# Pairing a minibinder with the terminal strand of a MipA/OmpV protein

A phenylalanine closes the chain of our target, a MipA/OmpV family protein from Burkholderiaceae. It sits just past a long strand, alongside which lies a 70-residue minibinder.

Target sequence: RGLVAVRAGVTLFNAAELSVTIDTPVTHTSRGVSGHMDLAVPVFKTSQHEVIVTGTVHAGSGRYTQTFYGVTDAQSMTSRFRPYSTSGGIDSASMAIAWNWTLSRHWSVLATGGVTRLLGRYGDSPIVQSRSNYYGIAGVTYKF

Starting binder: MPPPPARARERVLDYLRRQGVRRIVKVIPDEVETEDGYVAIFVVIERDDDGRTLHVFVVYETDQLRPLDQ

Every structure here is computed, and every verdict on binding comes from a predicted interface, with nothing measured.

The binder's third strand pairs with target residues Y134 to F144. Its first helix lies across the neighbouring sheet, and its tail reaches the target loop around I127. Each step makes swaps in the parent sequence, the best binder so far.

## Step 1: E61D and T62S

In the binder's third strand, E61 rests against target N133 and Y135, while T62 hydrogen-bonds to target N133 and Y134. What happens if both shrink?

Prediction: The modelled interaction is about the same, and the parent stays. D61 hydrogen-bonds to target N133. S62 keeps the threonine's bonds but loses its packing against target Y134, so gain and loss may cancel.

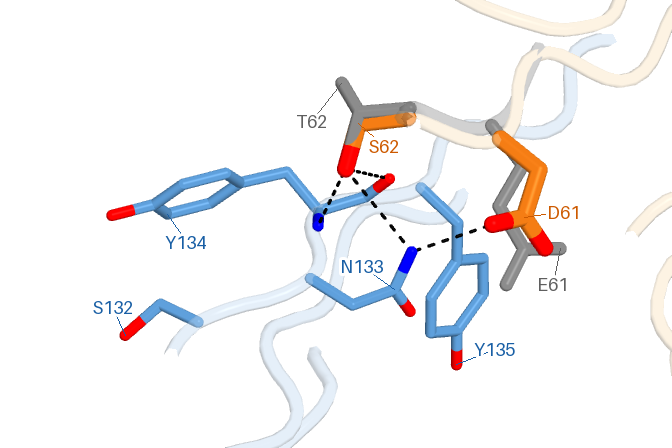
T62S and E61D beside target N133 to Y135, with old side chains gray, new ones orange and target residues blue. These views use one predicted model apiece and draw its polar contacts as dashes; the text follows the consensus of the predictions, so the two can differ.

## Step 2: R11F and R18A

On the binder's helix, R11 leans on target Y135 and R18 forms a salt bridge with target E17. How do nonpolar replacements fare?

Prediction: Predicted affinity falls, and the swaps are dropped. F11 reaches target T112 and I137, while A18 has no stable partner. The new packing may not repay the lost salt bridge, though either swap could be responsible.

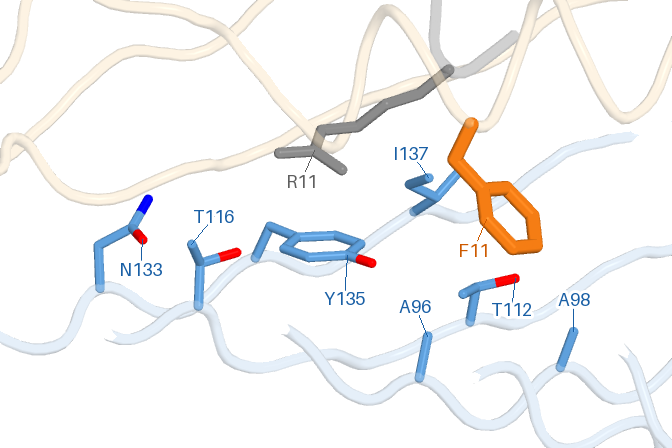
R11F near target T112, Y135 and I137.

## Step 3: Y15E, E61D and D63N

Binder Y15, on the helix, contacts target L110 and hydrogen-bonds to N100. Binder E61 lies against target N133 and Y135, and D63, in the tail, grazes target Q129 and S130. What follows from rearranging the charges?

Prediction: Predicted affinity holds level, so the parent is unchanged. E15 still touches target L110, and D61 bonds to target N133. Binder R18 takes over hydrogen bonding to target N100, perhaps covering for the tyrosine.

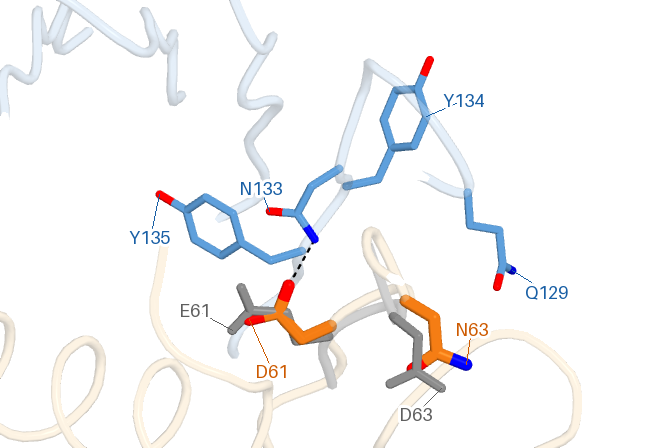
E61D and D63N with target Q129, N133 and Y135.

## Step 4: R7T and F57E

The binder's helix residue R7 only brushes target N133, whereas F57, in the pairing strand, covers target L110, I137 and G139. What do threonine and glutamate do here?

Prediction: The modelled interaction gets far weaker, and both swaps are discarded. The binder can no longer be placed reliably. Burying a charge against a nonpolar patch is a likely cause, although R7T may contribute.

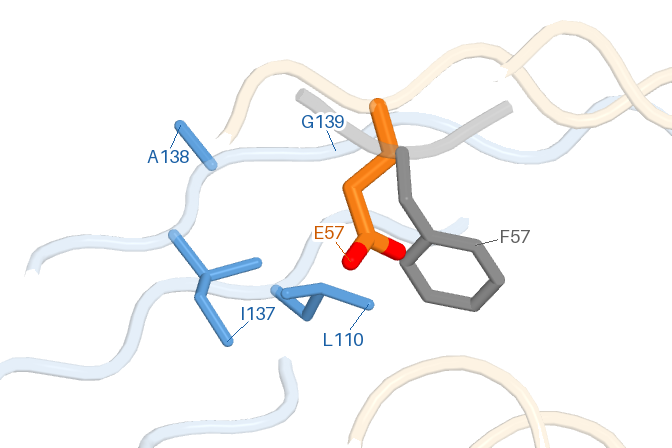
F57E facing target L110, I137 and G139.

## Step 5: R52L and D63N

Binder R52 pairs through its backbone with the target's terminal F144. Beyond the strand's other end, D63 skims target Q129 and S130. Does removing both charges matter?

Prediction: Predicted affinity rises, and this becomes the parent sequence. L52 keeps the backbone pairing and N63 remains peripheral, so the contacts do not explain the gain.

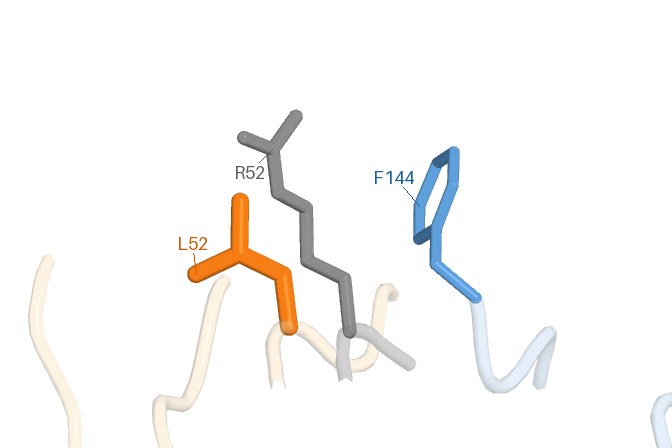
R52L next to target F144.

## Step 6: R7A, Y15F and L52H

Binder R7 is at the fringe of target N133, Y15 engages target N100 and L110, and L52 pairs with target F144. What if we trim the first two and put histidine at the third?

Prediction: There is a large fall in predicted affinity, and the parent stands. F15 keeps target L110 but lacks the hydroxyl for N100, H52 adds packing against target F144, and A7 has no lasting contact. Binder R11 also leaves target I137. The helix may be less well seated, but no swap is isolated.

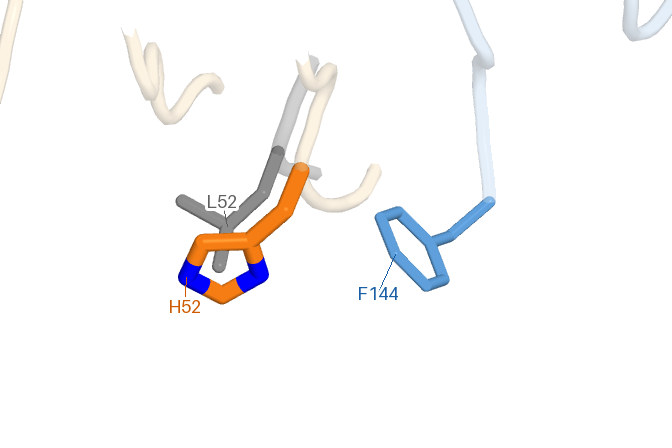
L52H beside target F144.

## Step 7: M1S, V58I and R66V

Binder M1 grazes target F68, and V58 pairs with target A138. In the tail, R66 lies on target F81 and Q129, near the similarly charged R80. How does this trio respond to replacement?

Prediction: The modelled interaction hardly moves, and nothing is kept. S1 bonds through its backbone to target Y64, I58 presses on target A138, and V66 meets target F81, I127 and Q129. Any relief of charge repulsion seems small or offset.

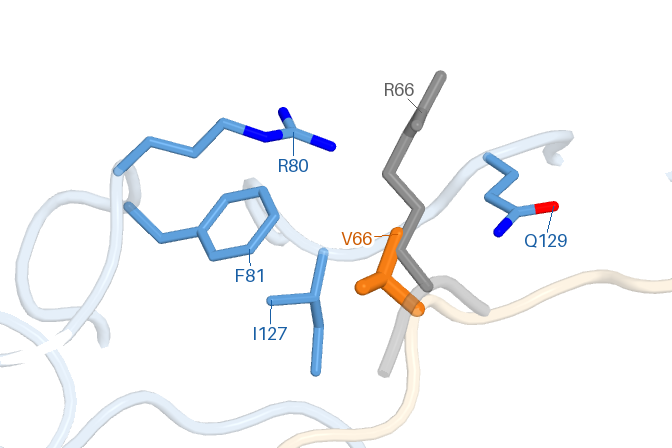
R66V among target R80, F81, I127 and Q129.

## Step 8: A6G, Y15M and E61L

In the binder's helix, A6 has no regular partner, while Y15 bonds to target N100 and touches L110. On the strand, E61 bonds to target N133. What comes of a glycine and two greasy side chains?

Prediction: The modelled interaction gets much weaker, so we keep the parent. M15 contacts target L110 and I137, and L61 retains only target Y135. Glycine may loosen the helix, compounding the loss of polar contacts, but these effects cannot be separated.

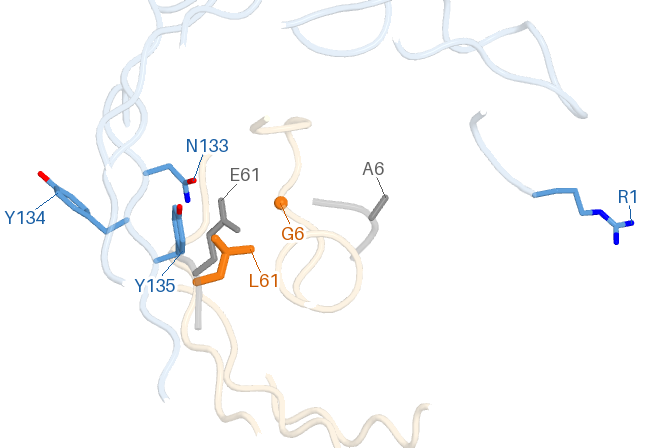
E61L and A6G with target R1, N133 and Y135.

## Step 9: R18K, L52V and H55V

Binder R18 now only skirts target E17 and A40. Along the strand, L52 pairs with target F144 and H55 hydrogen-bonds to target T141. Which way do a lysine and two valines take us?

Prediction: Predicted affinity falls sharply, and the swaps are set aside. K18 brushes target R7 and T54, and V52 rests on target F144. V55 touches target T141 but cannot hydrogen-bond to it, and binder T53 and F57 lose some packing. A poorer fit along the strand is plausible, though R18K may share the blame.

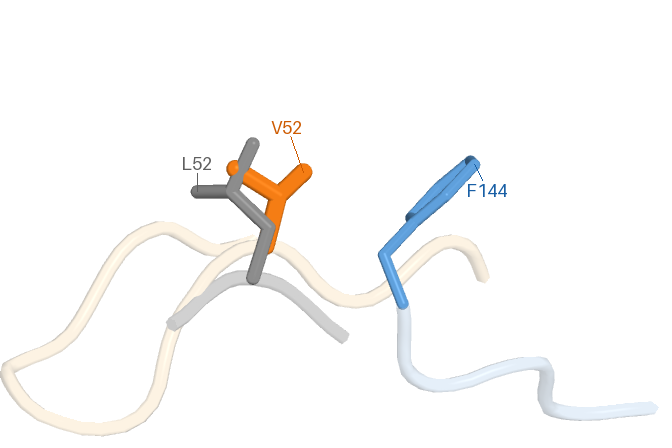
L52V alongside target F144.

## Step 10: A6E, Y15I, E46T and E61D

Binder A6 and the second-strand E46 have no steady hold on the target. Y15 bonds to target N100 beside L110, and E61 engages target N133 and Y135. What is the net effect of changing all four?

Prediction: The modelled interaction gets stronger, and all four enter the parent sequence. E6 forms a salt bridge with target R31, and I15 gives up target N100 but covers L110 and I137. D61 keeps both partners, while T46 has none. The added charge pair and nonpolar packing probably help, though neither is tested alone.

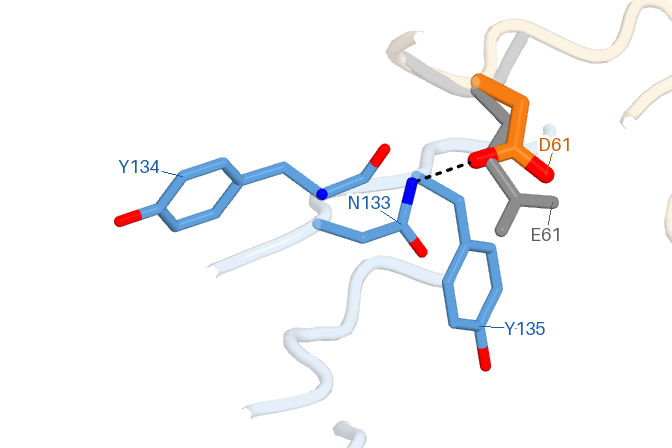
E61D against target N133, Y134 and Y135.

## Step 11: R17Q, D50E, Q64T and Q70W

On the binder's helix, R17 crowds the positive target R7, while loop residue D50 grazes target K143. In the tail, Q64 hydrogen-bonds to the target backbone from Q129 to R131, and the backbone of Q70 bonds to target R80. Where do these swaps leave us?

Prediction: Predicted affinity is much as before, and the parent remains. Q17 leaves target R7, W70 loses target R80, and E50 stays marginal. T64 keeps the backbone pairing, but its side chain bonds to target N133 instead. Less repulsion may balance the lost bonds.

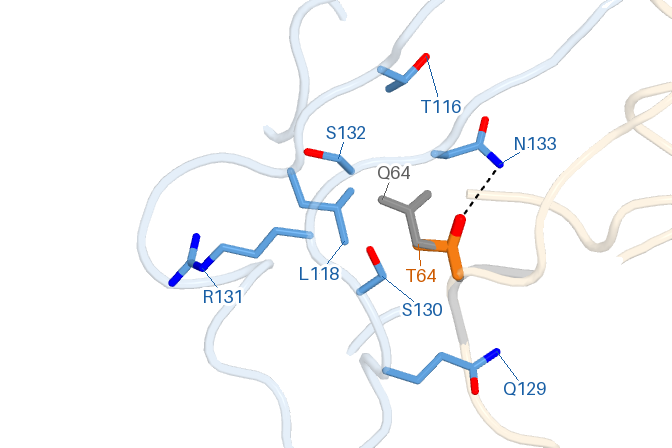
Q64T near target L118 and Q129 to N133.

## Step 12: E35D, D48N and L52V

Binder E35, in a loop, lacks a stable contact. D48, on the second strand, makes a salt bridge with target K143, and L52 pairs with target F144. How much rides on these side chains?

Prediction: The modelled interaction is essentially unchanged, and we keep the parent. N48 loses the bridge, D35 stays unengaged, and V52 leans on target F144. The bridge looks dispensable, and L52V alone seems unlikely to explain step 9.

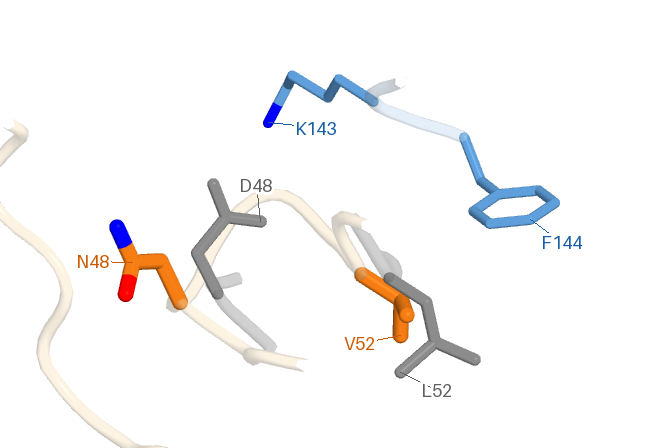
L52V and D48N by target K143 and F144.

## Step 13: D14E and R47E

The binder's helix uses D14 for a salt bridge with target R7, while R47, on the second strand, has no target partner. What do a longer acid and a reversed charge bring?

Prediction: No real shift appears in predicted affinity, and neither swap is retained. E14 only brushes target R7, and E47 stays unengaged. This bridge, too, may contribute little.

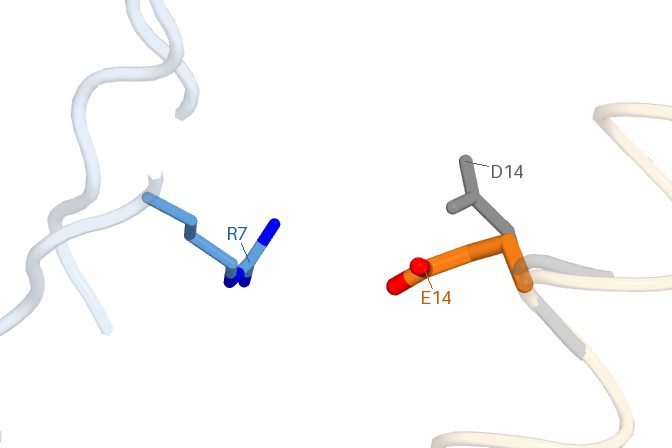
D14E opposite target R7.

## Step 14: D61H and P67I

Binder D61 bonds to target N133 and lies on Y135, while P67, in the tail, skims target F81. What happens with bulkier residues?

Prediction: The modelled interaction stays comparable, leaving the parent in place. H61 keeps target Y135 without the N133 bond, and I67 makes no lasting contact. That bond appears optional, so its loss alone probably does not explain step 8.

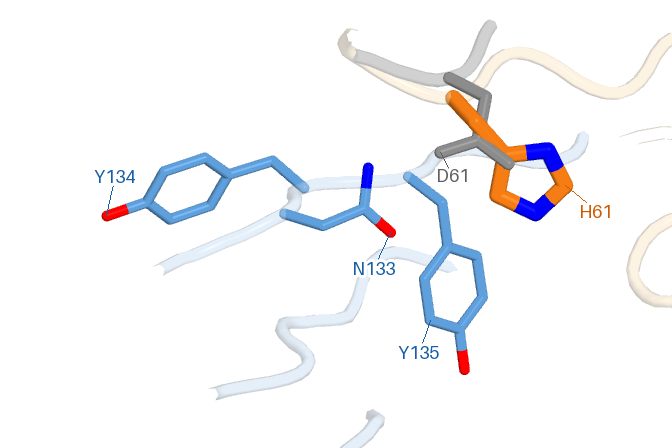
D61H beside target N133, Y134 and Y135.

## Step 15: M1G, L52Y and H55E

Binder M1 touches target T116 and N133, with a backbone bond to Y69. On the strand, L52 pairs with target F144 and H55 bonds to target T141. How does the interface take these replacements?

Prediction: Predicted affinity is roughly steady, and the parent carries on. G1 and Y52 preserve the backbone bonds, and E55 still hydrogen-bonds to target T141. Set beside step 9, this suggests that position 55 suits a polar partner for the threonine's hydroxyl.

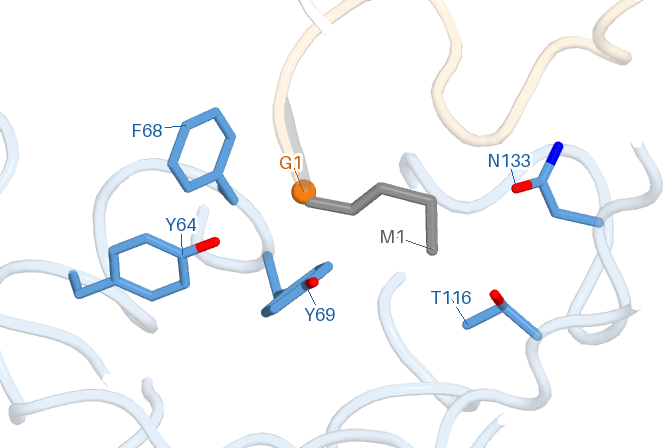
M1G near target Y69, T116 and N133.

## Step 16: E35D and T62E

Binder loop residue E35 has no firm partner, whereas T62 hydrogen-bonds to target N133 and Y134 at the strand's end. What if that threonine becomes an acid as E35 shortens?

Prediction: The modelled interaction is about as strong as before, and the swaps are left behind. E62 keeps its bonds to target Y134 and now simply rests against N133, while D35 makes no contact. The surviving backbone pairing may be enough here.

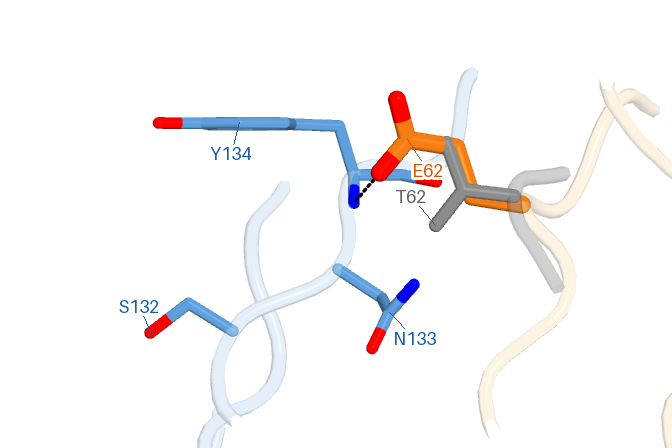
T62E with target S132, N133 and Y134.

## Step 17: P29V, V39L and F42Y

P29 lies in the binder's first strand, and V39 and F42 in its second. None touches the target consistently. What should we expect from swapping them?

Prediction: Predicted affinity rises, and all three join the parent sequence. The new residues also lack target contacts, but binder N63 gains a backbone bond to target Q129, and Q64 settles against target S132. Valine suits a strand better than proline does, so a better-formed binder sheet is one possible, indirect cause.

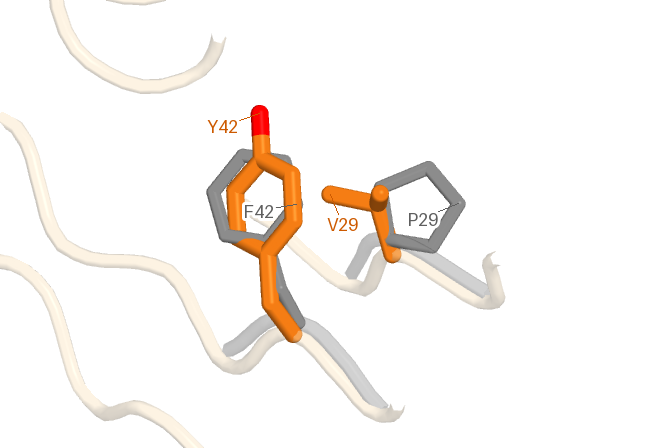
P29V and F42Y, with no target residue close enough to draw.

## Step 18: L52M, L65Q, R66K and Q70M

Binder L52 pairs with target F144. In the tail, L65 nestles against target F68, Y69 and V128, R66 lies on target F81, I127 and Q129, and Q70 grazes target T78 and S79. How does this set fare?

Prediction: Little changes in the modelled interaction, and the parent is retained. Q65 makes only glancing contacts, as does M70. M52 keeps its pairing, and K66 holds target F81 and I127. The tail's backbone bonds may cushion the lost packing.

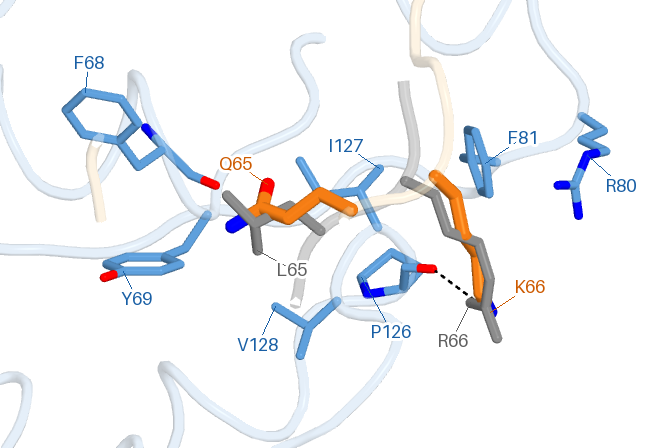
R66K and L65Q among target F68, Y69, F81, I127 and V128.

## The best design and what the target wants

The best design comes from step 17, with predicted affinity far above that of the start. It carries R52L and D63N from step 5; A6E, Y15I, E46T and E61D from step 10; and P29V, V39L and F42Y.

Final binder: MPPPPERARERVLDILRRQGVRRIVKVIVDEVETEDGYLAIYVVITRDDDGLTLHVFVVYDTNQLRPLDQ

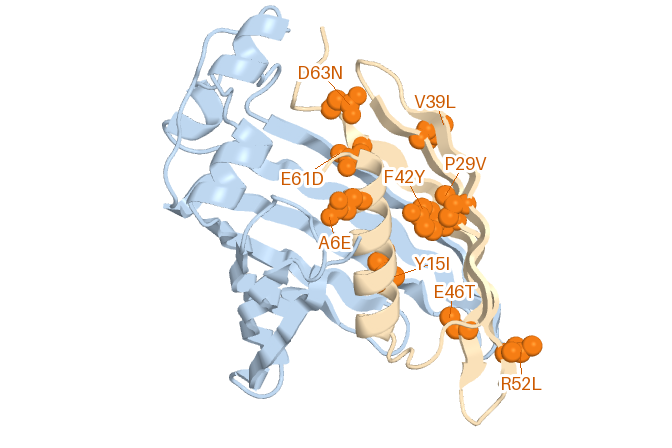
The final complex, with the target pale blue, the binder pale orange and side chains that differ from the start as orange spheres.

The predictions favor a binder whose even positions from 52 to 62 pair, backbone to backbone, with target F144 to Y134. Tail positions 64 and 66 continue the pairing into the target loop from I127 to S130. Positions 52, 62, 64 and 66 each accept more than one side chain.

They also favor nonpolar cover for target L110 and I137, supplied by binder I15, F57 and V59. Around that patch, they favor a hydrogen-bonding side chain at 55 for target T141 and, more tentatively, an acid at 6 for target R31 and strand-friendly residues in the supporting sheet. The salt bridges from binder D14 and D48 seem to matter less.

The swaps to avoid are a charge at binder position 57, a nonpolar residue at 55 and glycine in the helix. Binder arginines 7, 11 and 18 are also worth keeping, since predicted affinity falls in every step that replaces one. Each of these cautions is an inference from swaps made together.